The target is UPF0235 protein F4X72_07225, from a Dehalococcoidia bacterium.

Target sequence: MPTATIEILVQPKASRDRVVTQGGAIKVYVTAVPEKGRANKAVVEVVVRRLGVPKGTVSIVSGERSRMKLLAIEGLSEVEVRRRLGE

Starting minibinder sequence: SFYRRNYEQLMQQFLQLVAELEAAGADAEMMELVRQAAAELARVGESDSERDYRTFILFMDSLEEDLRRYRNGGPPEEEEEEEDEYEEEEEHN

Co-folded model of the target and the binder:
């Protein structure tokens, strides 16, 4: 079963949640503040919703206190993840 | 190649942005983000990768939004350049 890992840049305190892709780079905007794990939780929720995958399949594997984060997504290849995020 | 060739221009733009953040009163948390962006810029200088280049450009955009917050008291809404924008008025895509 494939597991994708992707690097994202997070913008907290945004006006709305969204995902932007550019040339393989991925930026995720969340309205949550970057405190007490709130932004991290919001990032996972945005990515889960955008990919159409079960909530438990997306996790942050590094960068919990950084705007640059590495996510793991179970059940999709990296190519498929990038395809869905760029739609 | 092309992405590495633009490294000197990126460095100058980044240093100017850092100076503006400091003049605007950037706190220790913001300066840590600057350090993270500097590490990403170093990756651009070491690789000839479109992904690393574009990731750094997005990081600079993020820091420019922070600078506007220091100067104007709020982030800009959905006014990124056309290549970085997804349209949101119609269900956010």
């Amino acid at each position: 079963m494939p597991t994708a890992t992707i690097e994202i840049l997070v913008q907290p305190k945004a006006s709305r949640d969204r995902v932007v892709t550019q040339g393989g780079a991925i930026k995720v905007y969340v309205t949550a503040v970057p405190e007490k794990g709130r932004a991290n939780k919001a990032v996972v929720e945005v990515v889960v919703r955008r990919l159409g995958v079960p909530k438990g399949t997306v996790s942050i594997v590094s960068g919990e206190r950084s705007r640059m984060k590495l996510l793991a997504i179970e059940g999709l290849s990296e190519v498929e993840v990038r395809r869905r995020l760029g739609e | 190649s092309f992405y590495r060739r633009n490294y000197e221009q990126l460095m100058q733009q980044f240093l100017q942005l850092v100076a503006e953040l400091e003049a605007a009163g950037a706190d220790a948390e913001m300066m840590e983000l600057v350090r993270q962006a500097a590490a990403e810029l170093a990756r651009v200088g070491e690789s000839d990768s479109e992904r690393d280049y574009r990731t750094f450009i997005l990081f600079m955009d993020s820091l420019e939004e922070d600078l506007r917050r220091y100067r104007n008291g709020g982030p800009p809404e959905e006014e990124e350049e056309e290549e970085d924008e997804y349209e949101e008025e119609e269900e956010h895509n």

All structures and outcomes here are computational predictions, judged at the binding interface rather than measured.

## Trial 1

Problem. Binder R54, on helix 3, rests against target Q22, while binder loop residue Y86 has no steady contact. What do R54->P and Y86->F do?

Solution. Predicted affinity falls sharply, and the starting sequence remains the working design. No reliable bound arrangement emerges. Proline probably disrupts the helix, though neither edit is tested alone.

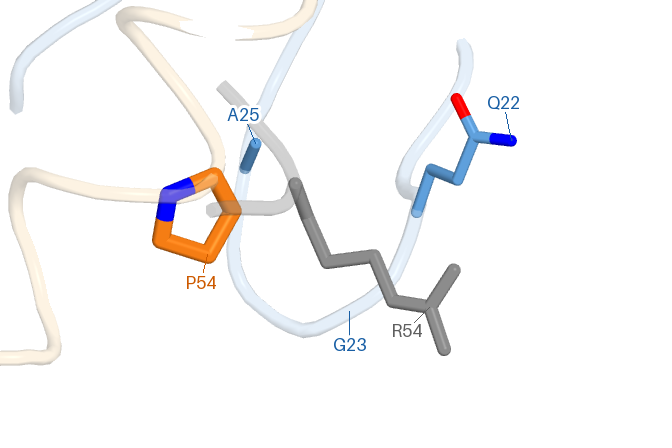
Binder R54->P near target Q22, G23 and A25, with the old side chain gray, the new one orange and target residues blue. The close-ups each come from a single predicted structure, whose polar contacts are dashed; the text counts only contacts that most of the models share.

## Trial 2

Problem. Binder D61, on helix 3, only grazes target K27. What follows from D61->H?

Solution. The edit brings a large fall in predicted affinity and is dropped. The binder's placement becomes uncertain. A negative charge near the lysine may matter even without close contact.

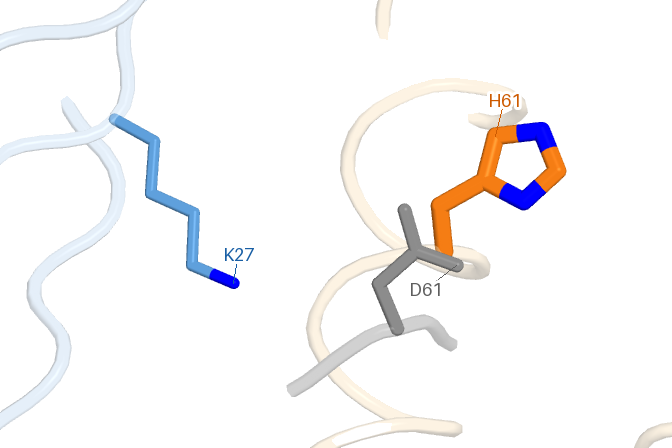
Binder D61->H, overlaid on the earlier pose, beside target K27.

## Trial 3

Problem. Binder D66, on helix 3, forms a salt bridge with target R67. How does D66->Q fare?

Solution. Predicted affinity falls steeply, so D66 stays. No convincing complex is modelled, plausibly because neutral glutamine cannot replace the charge pairing.

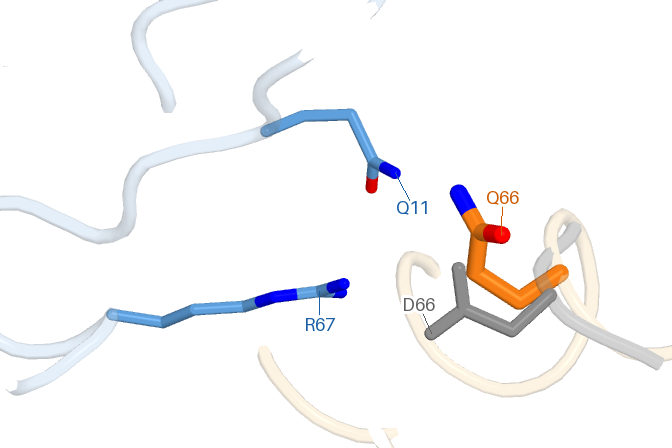
Binder D66->Q, overlaid on the earlier pose, near target Q11 and R67.

## Trial 4

Problem. On binder helix 3, E65 brushes target Q11, K27 and Y29, and binder R69 hydrogen-bonds to the backbone of target P12 and K13. What happens with E65->D and R69->M?

Solution. Predicted affinity falls sharply, and both edits are discarded. The binder finds no dependable position. The shorter acid, the loss of arginine's hydrogen-bond donors, or both could be responsible.

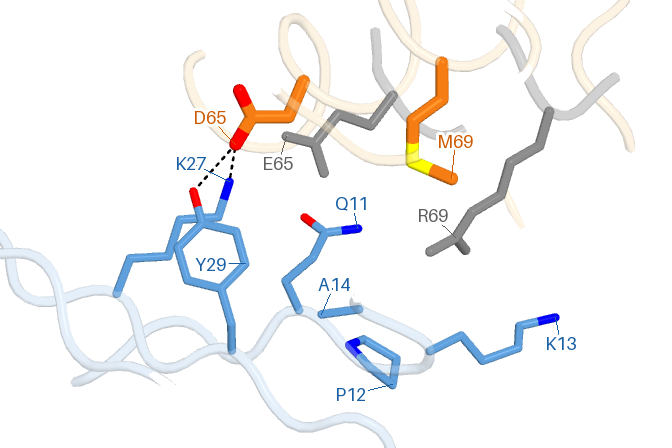
Binder E65->D and R69->M near target Q11, P12, K13, K27 and Y29.

## Trial 5

Problem. Binder D61 skims target K27, binder R69 bonds to the target's P12 and K13 backbone, and binder loop residue D84 has no lasting contact. What do D61->A, R69->I and D84->S do?

Solution. Predicted affinity falls a long way, and none is kept. No trustworthy pose remains to inspect, but replacing two charged interface residues with nonpolar ones is a likely cause.

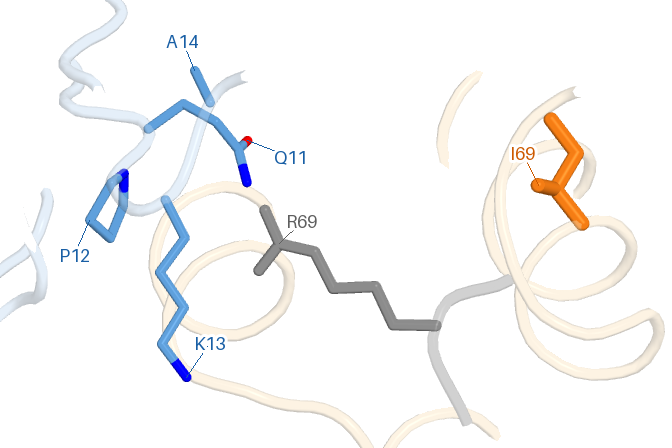
Binder R69->I, overlaid on the earlier pose, near target Q11, P12, K13 and A14.

## Trial 6

Problem. Binder R54 lies against target Q22. What is the effect of R54->Y?

Solution. Predicted affinity rises sharply, and this becomes the working design. Y54 touches both target Q22 and G23. A flat ring probably suits this spot, where a strand turns into a loop and glycine leaves the backbone accessible.

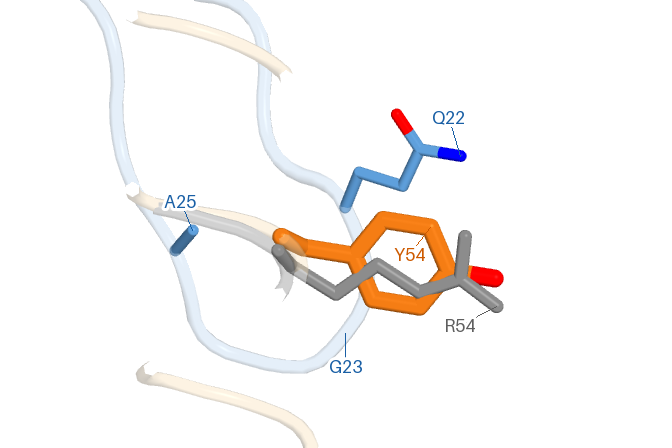
Binder R54->Y beside target Q22, G23 and A25.

## Trial 7

Problem. Binder E40, on helix 2, touches target M68 and sits near the like-charged target E7. On binder helix 3, D52 has no steady contact and E65 now leans on target Q11. How do E40->W, D52->L and E65->N fare?

Solution. Predicted affinity falls, leaving the working design unchanged. W40 contacts target E7 and M68, while L52 only grazes target E7 and N65 only grazes target Q11. Binder R51 switches its salt bridge from target E78 to E7, and binder R69 loses its bond to the target K13 backbone. These losses may outweigh any relief of charge repulsion.

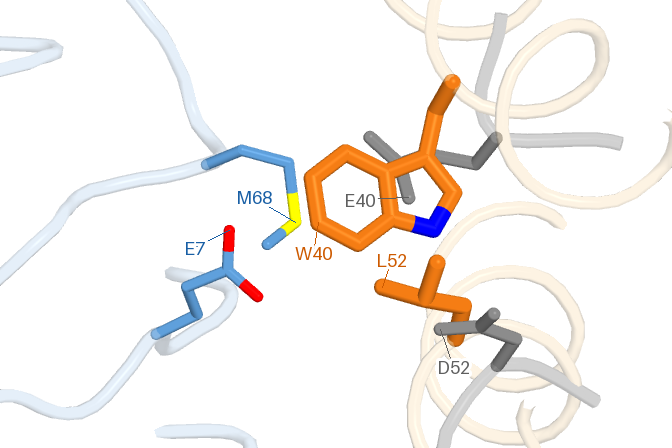
Binder E40->W and D52->L near target E7 and M68.

## Trial 8

Problem. Binder M30, on helix 2, and D52 lack steady contacts, while binder E65 meets target Q11. What comes of M30->T, D52->L and E65->N?

Solution. The set lowers predicted affinity and is dropped. T30 and L52 find no stable partner, and N65 just brushes target Q11 and K27. The binder shifts: its D61 and S62 gain bonds to target K27, but its T55, S62 and R69 lose interactions with target M68, R67 and K13, respectively. The edits shared with trial 7 are suspects, though neither is isolated.

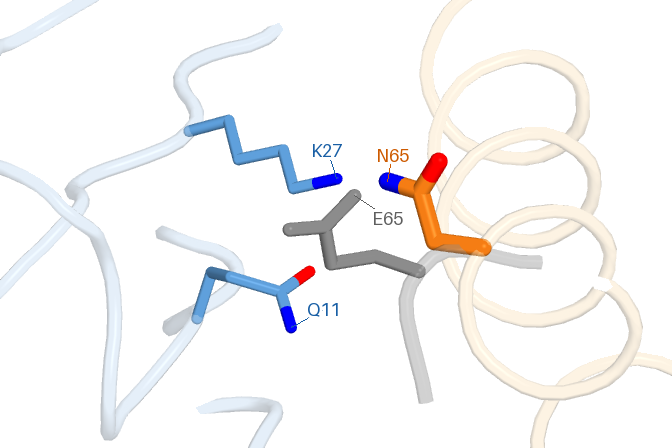
Binder E65->N near target Q11 and K27.

## Trial 9

Problem. On helix 3, binder L58 contacts target A25 and K27, with a backbone hydrogen bond to the latter. Binder F59 meets target L9 and M68, and binder E65 meets target Q11. What do L58->R, F59->L and E65->A do?

Solution. Predicted affinity falls steeply, and all three are rejected. The complex cannot be placed reliably. Arginine may be repelled by target K27, and the two smaller side chains may give up packing.

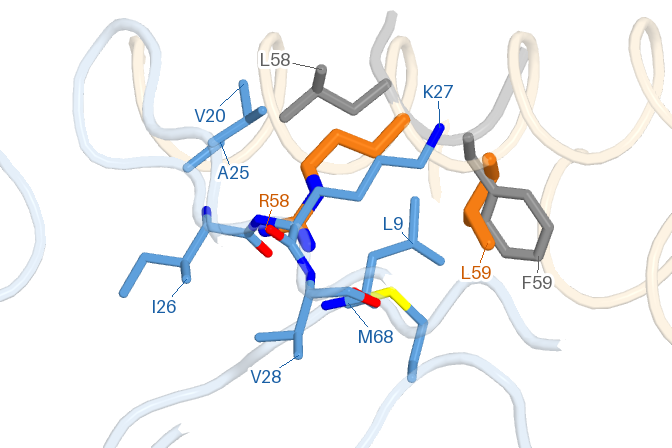
Binder L58->R and F59->L, overlaid on the earlier pose, near target L9, A25, K27 and M68.

## Trial 10

Problem. Binder L58 touches target A25 and K27, binder D66 pairs with target R67, and binder R69 engages target P12 and K13. What results from L58->F, D66->E and R69->M?

Solution. Predicted affinity holds about level, so the working design stands. In a shifted pose, F58 also reaches target V20 and I26, E66 keeps the salt bridge, and M69 has no steady contact. Binder S62 trades target R67 for K27. Broader packing may offset the lost loop contacts.

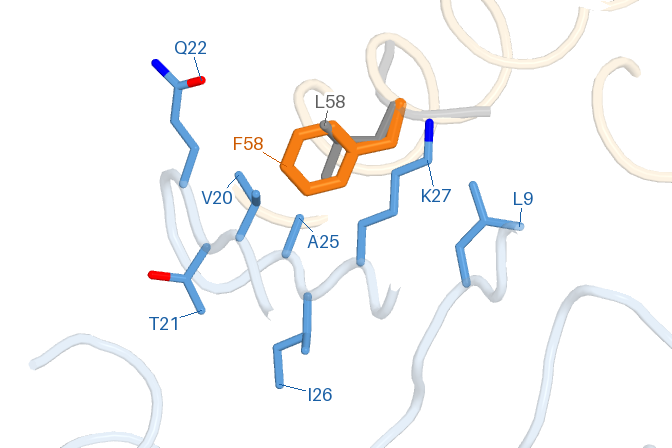
Binder L58->F among target V20, A25, I26 and K27.

## Trial 11

Problem. Binder Y54 covers target Q22 and G23, and binder D61 lightly touches target K27. How do Y54->F and D61->E compare?

Solution. Predicted affinity is essentially unchanged, and neither edit is adopted. Both new residues keep the old contacts. This suggests that the ring at 54 matters more than its hydroxyl, and that either acid serves at 61.

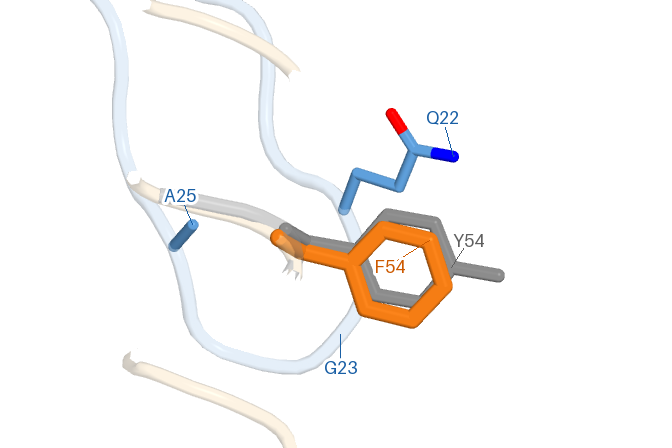
Binder Y54->F beside target Q22, G23 and A25.

## Trial 12

Problem. Binder L58 sits against target A25 and K27. One turn along, binder S62 hydrogen-bonds to target Q11 and R67. What happens with L58->F and S62->A?

Solution. There is little change in predicted affinity, and the pair is not kept. F58 spreads over target V20, T21, A25, I26 and K27, while A62 makes only glancing contacts. Added packing may balance the missing hydrogen bonds.

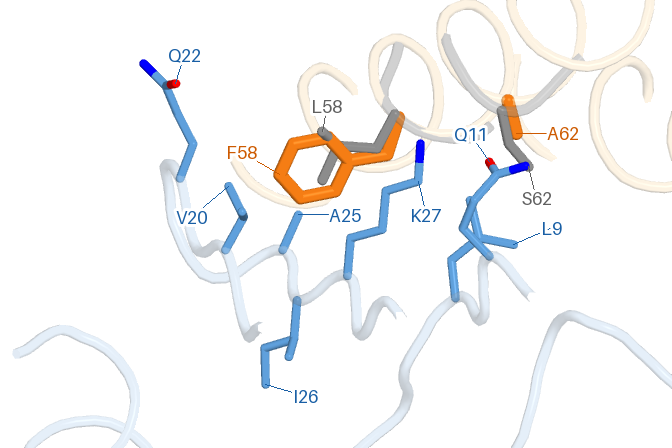
Binder L58->F and S62->A near target Q11, V20, A25, I26 and K27.

## Trial 13

Problem. Binder S62 bonds to target Q11 and R67. What does S62->A do alone?

Solution. Predicted affinity falls sharply, so serine stays. A62 merely skims target L9, Q11, K27 and R67, and binder T55 leaves target M68. The hydroxyl appears important, and comparison with trial 12 implies that L58->F compensates for its loss.

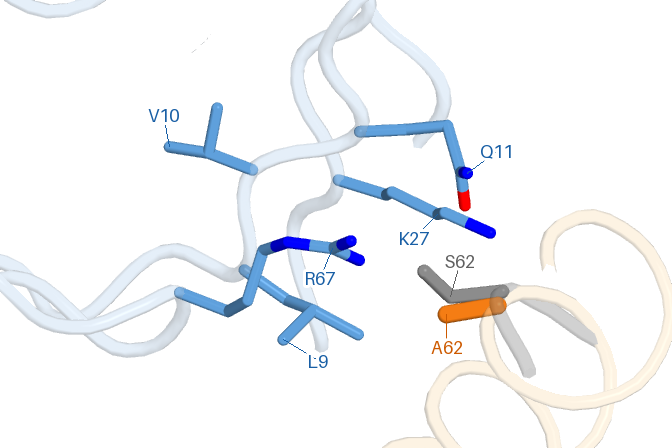
Binder S62->A near target L9, Q11, K27 and R67.

## Trial 14

Problem. Binder Q36, on helix 2, hydrogen-bonds to target S66 and the target R67 backbone. Binder L58 contacts target A25 and K27, and binder F59 contacts target L9 and M68. What follows from Q36->E, L58->F and F59->M?

Solution. Predicted affinity rises, and all three enter the working design. E36 keeps the bond to target S66 and touches target M68. F58 spans target V20, T21, Q22, A25, I26 and K27, while M59 retains target L9 and M68. Binder E29 gains a salt bridge with target R67, and binder S62 swaps that arginine for target K27. The ring's wider coverage of the strands probably helps, but the three contributions cannot be separated.

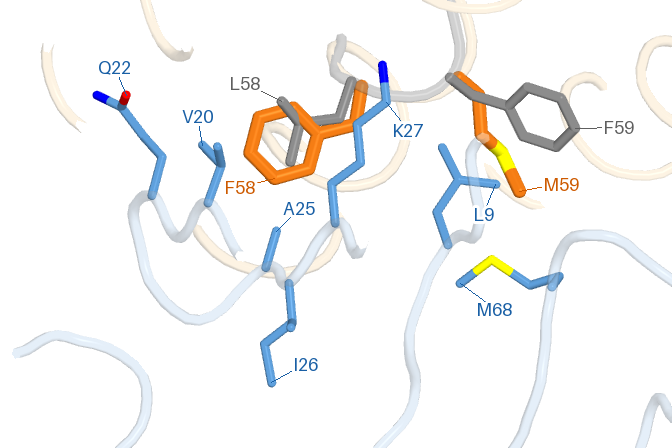
Binder L58->F and F59->M among target L9, V20, A25, K27 and M68.

## Trial 15

Problem. Binder E8, on helix 1, has no steady contact, and binder L33, on helix 2, rests on target R67. How do E8->P and L33->A fare?

Solution. Together they bring a rise in predicted affinity and join the working design. P8 has no steady contact either, and A33 still touches target R67. The contacts do not explain the gain.

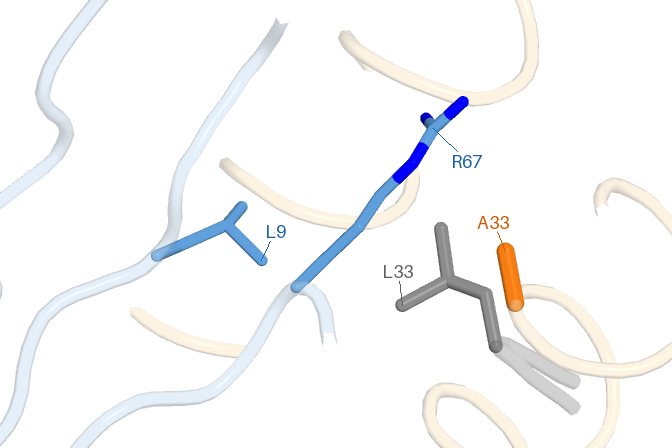
Binder L33->A near target L9 and R67.

## Trial 16

Problem. Binder E40 now lacks a steady contact, and binder S62 hydrogen-bonds to target Q11 and K27. What do E40->W and S62->A do here?

Solution. Predicted affinity falls, and both are set aside. W40 lies against target E7 and M68, but A62 makes only faint contacts, and a backbone hydrogen bond between binder F58 and target K27 is lost. Given trial 13, the missing hydroxyl is the likelier cause.

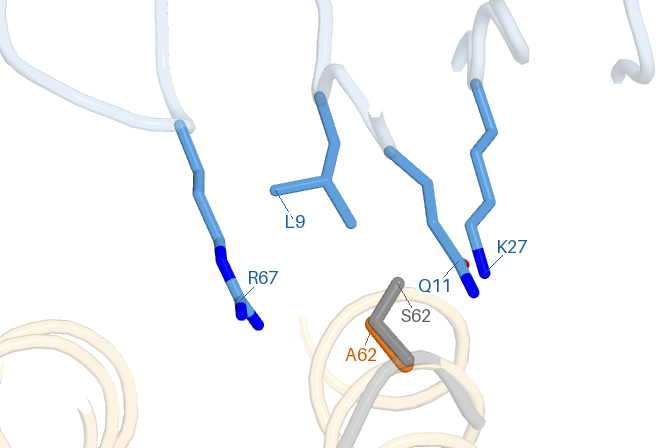
Binder S62->A beside target L9, Q11, K27 and R67.

## The resulting design

The best design carries E8->P, L33->A, Q36->E, R54->Y, L58->F and F59->M, and its predicted affinity is far above that of the start.

Final sequence: SFYRRNYPQLMQQFLQLVAELEAAGADAEMMEAVREAAAELARVGESDSERDYYTFIFMMDSLEEDLRRYRNGGPPEEEEEEEDEYEEEEEHN

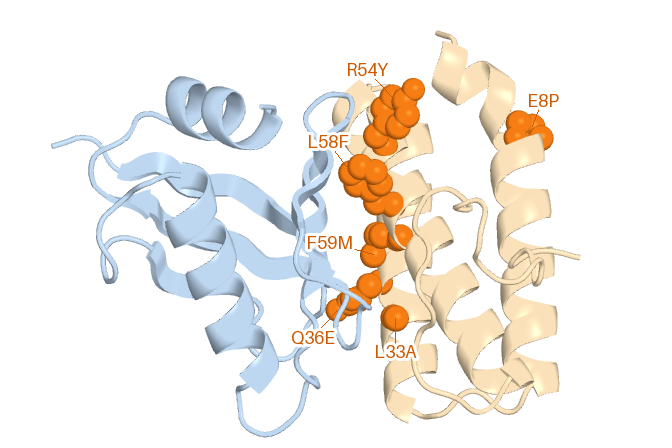
The final complex, with the target pale blue, the binder pale orange and side chains that differ from the start as orange spheres.

The predictions favor an interface carried by binder helix 3. Position 54 is best served by an aromatic ring against target Q22, the clearest single gain. Phenylalanine at 58 covers the target strands between V20 and K27, and a hydrophobic residue at 59, methionine or phenylalanine, meets target L9 and M68.

Beside this packing, they favor serine at binder position 62 to bond with target Q11 and K27, an acid at 61 near target K27, and an acid at 66 to pair with target R67. On binder helix 2, glutamate or glutamine at 36 supplies a hydrogen bond to target S66, and alanine suffices at 33.

The predictions argue against removing the binder's negative charge at 61 or 66, or its hydroxyl at 62. Less firmly, because these edits come only in combinations, they discourage proline at 54, arginine at 58, shortening E65, and giving up R69 without added packing elsewhere.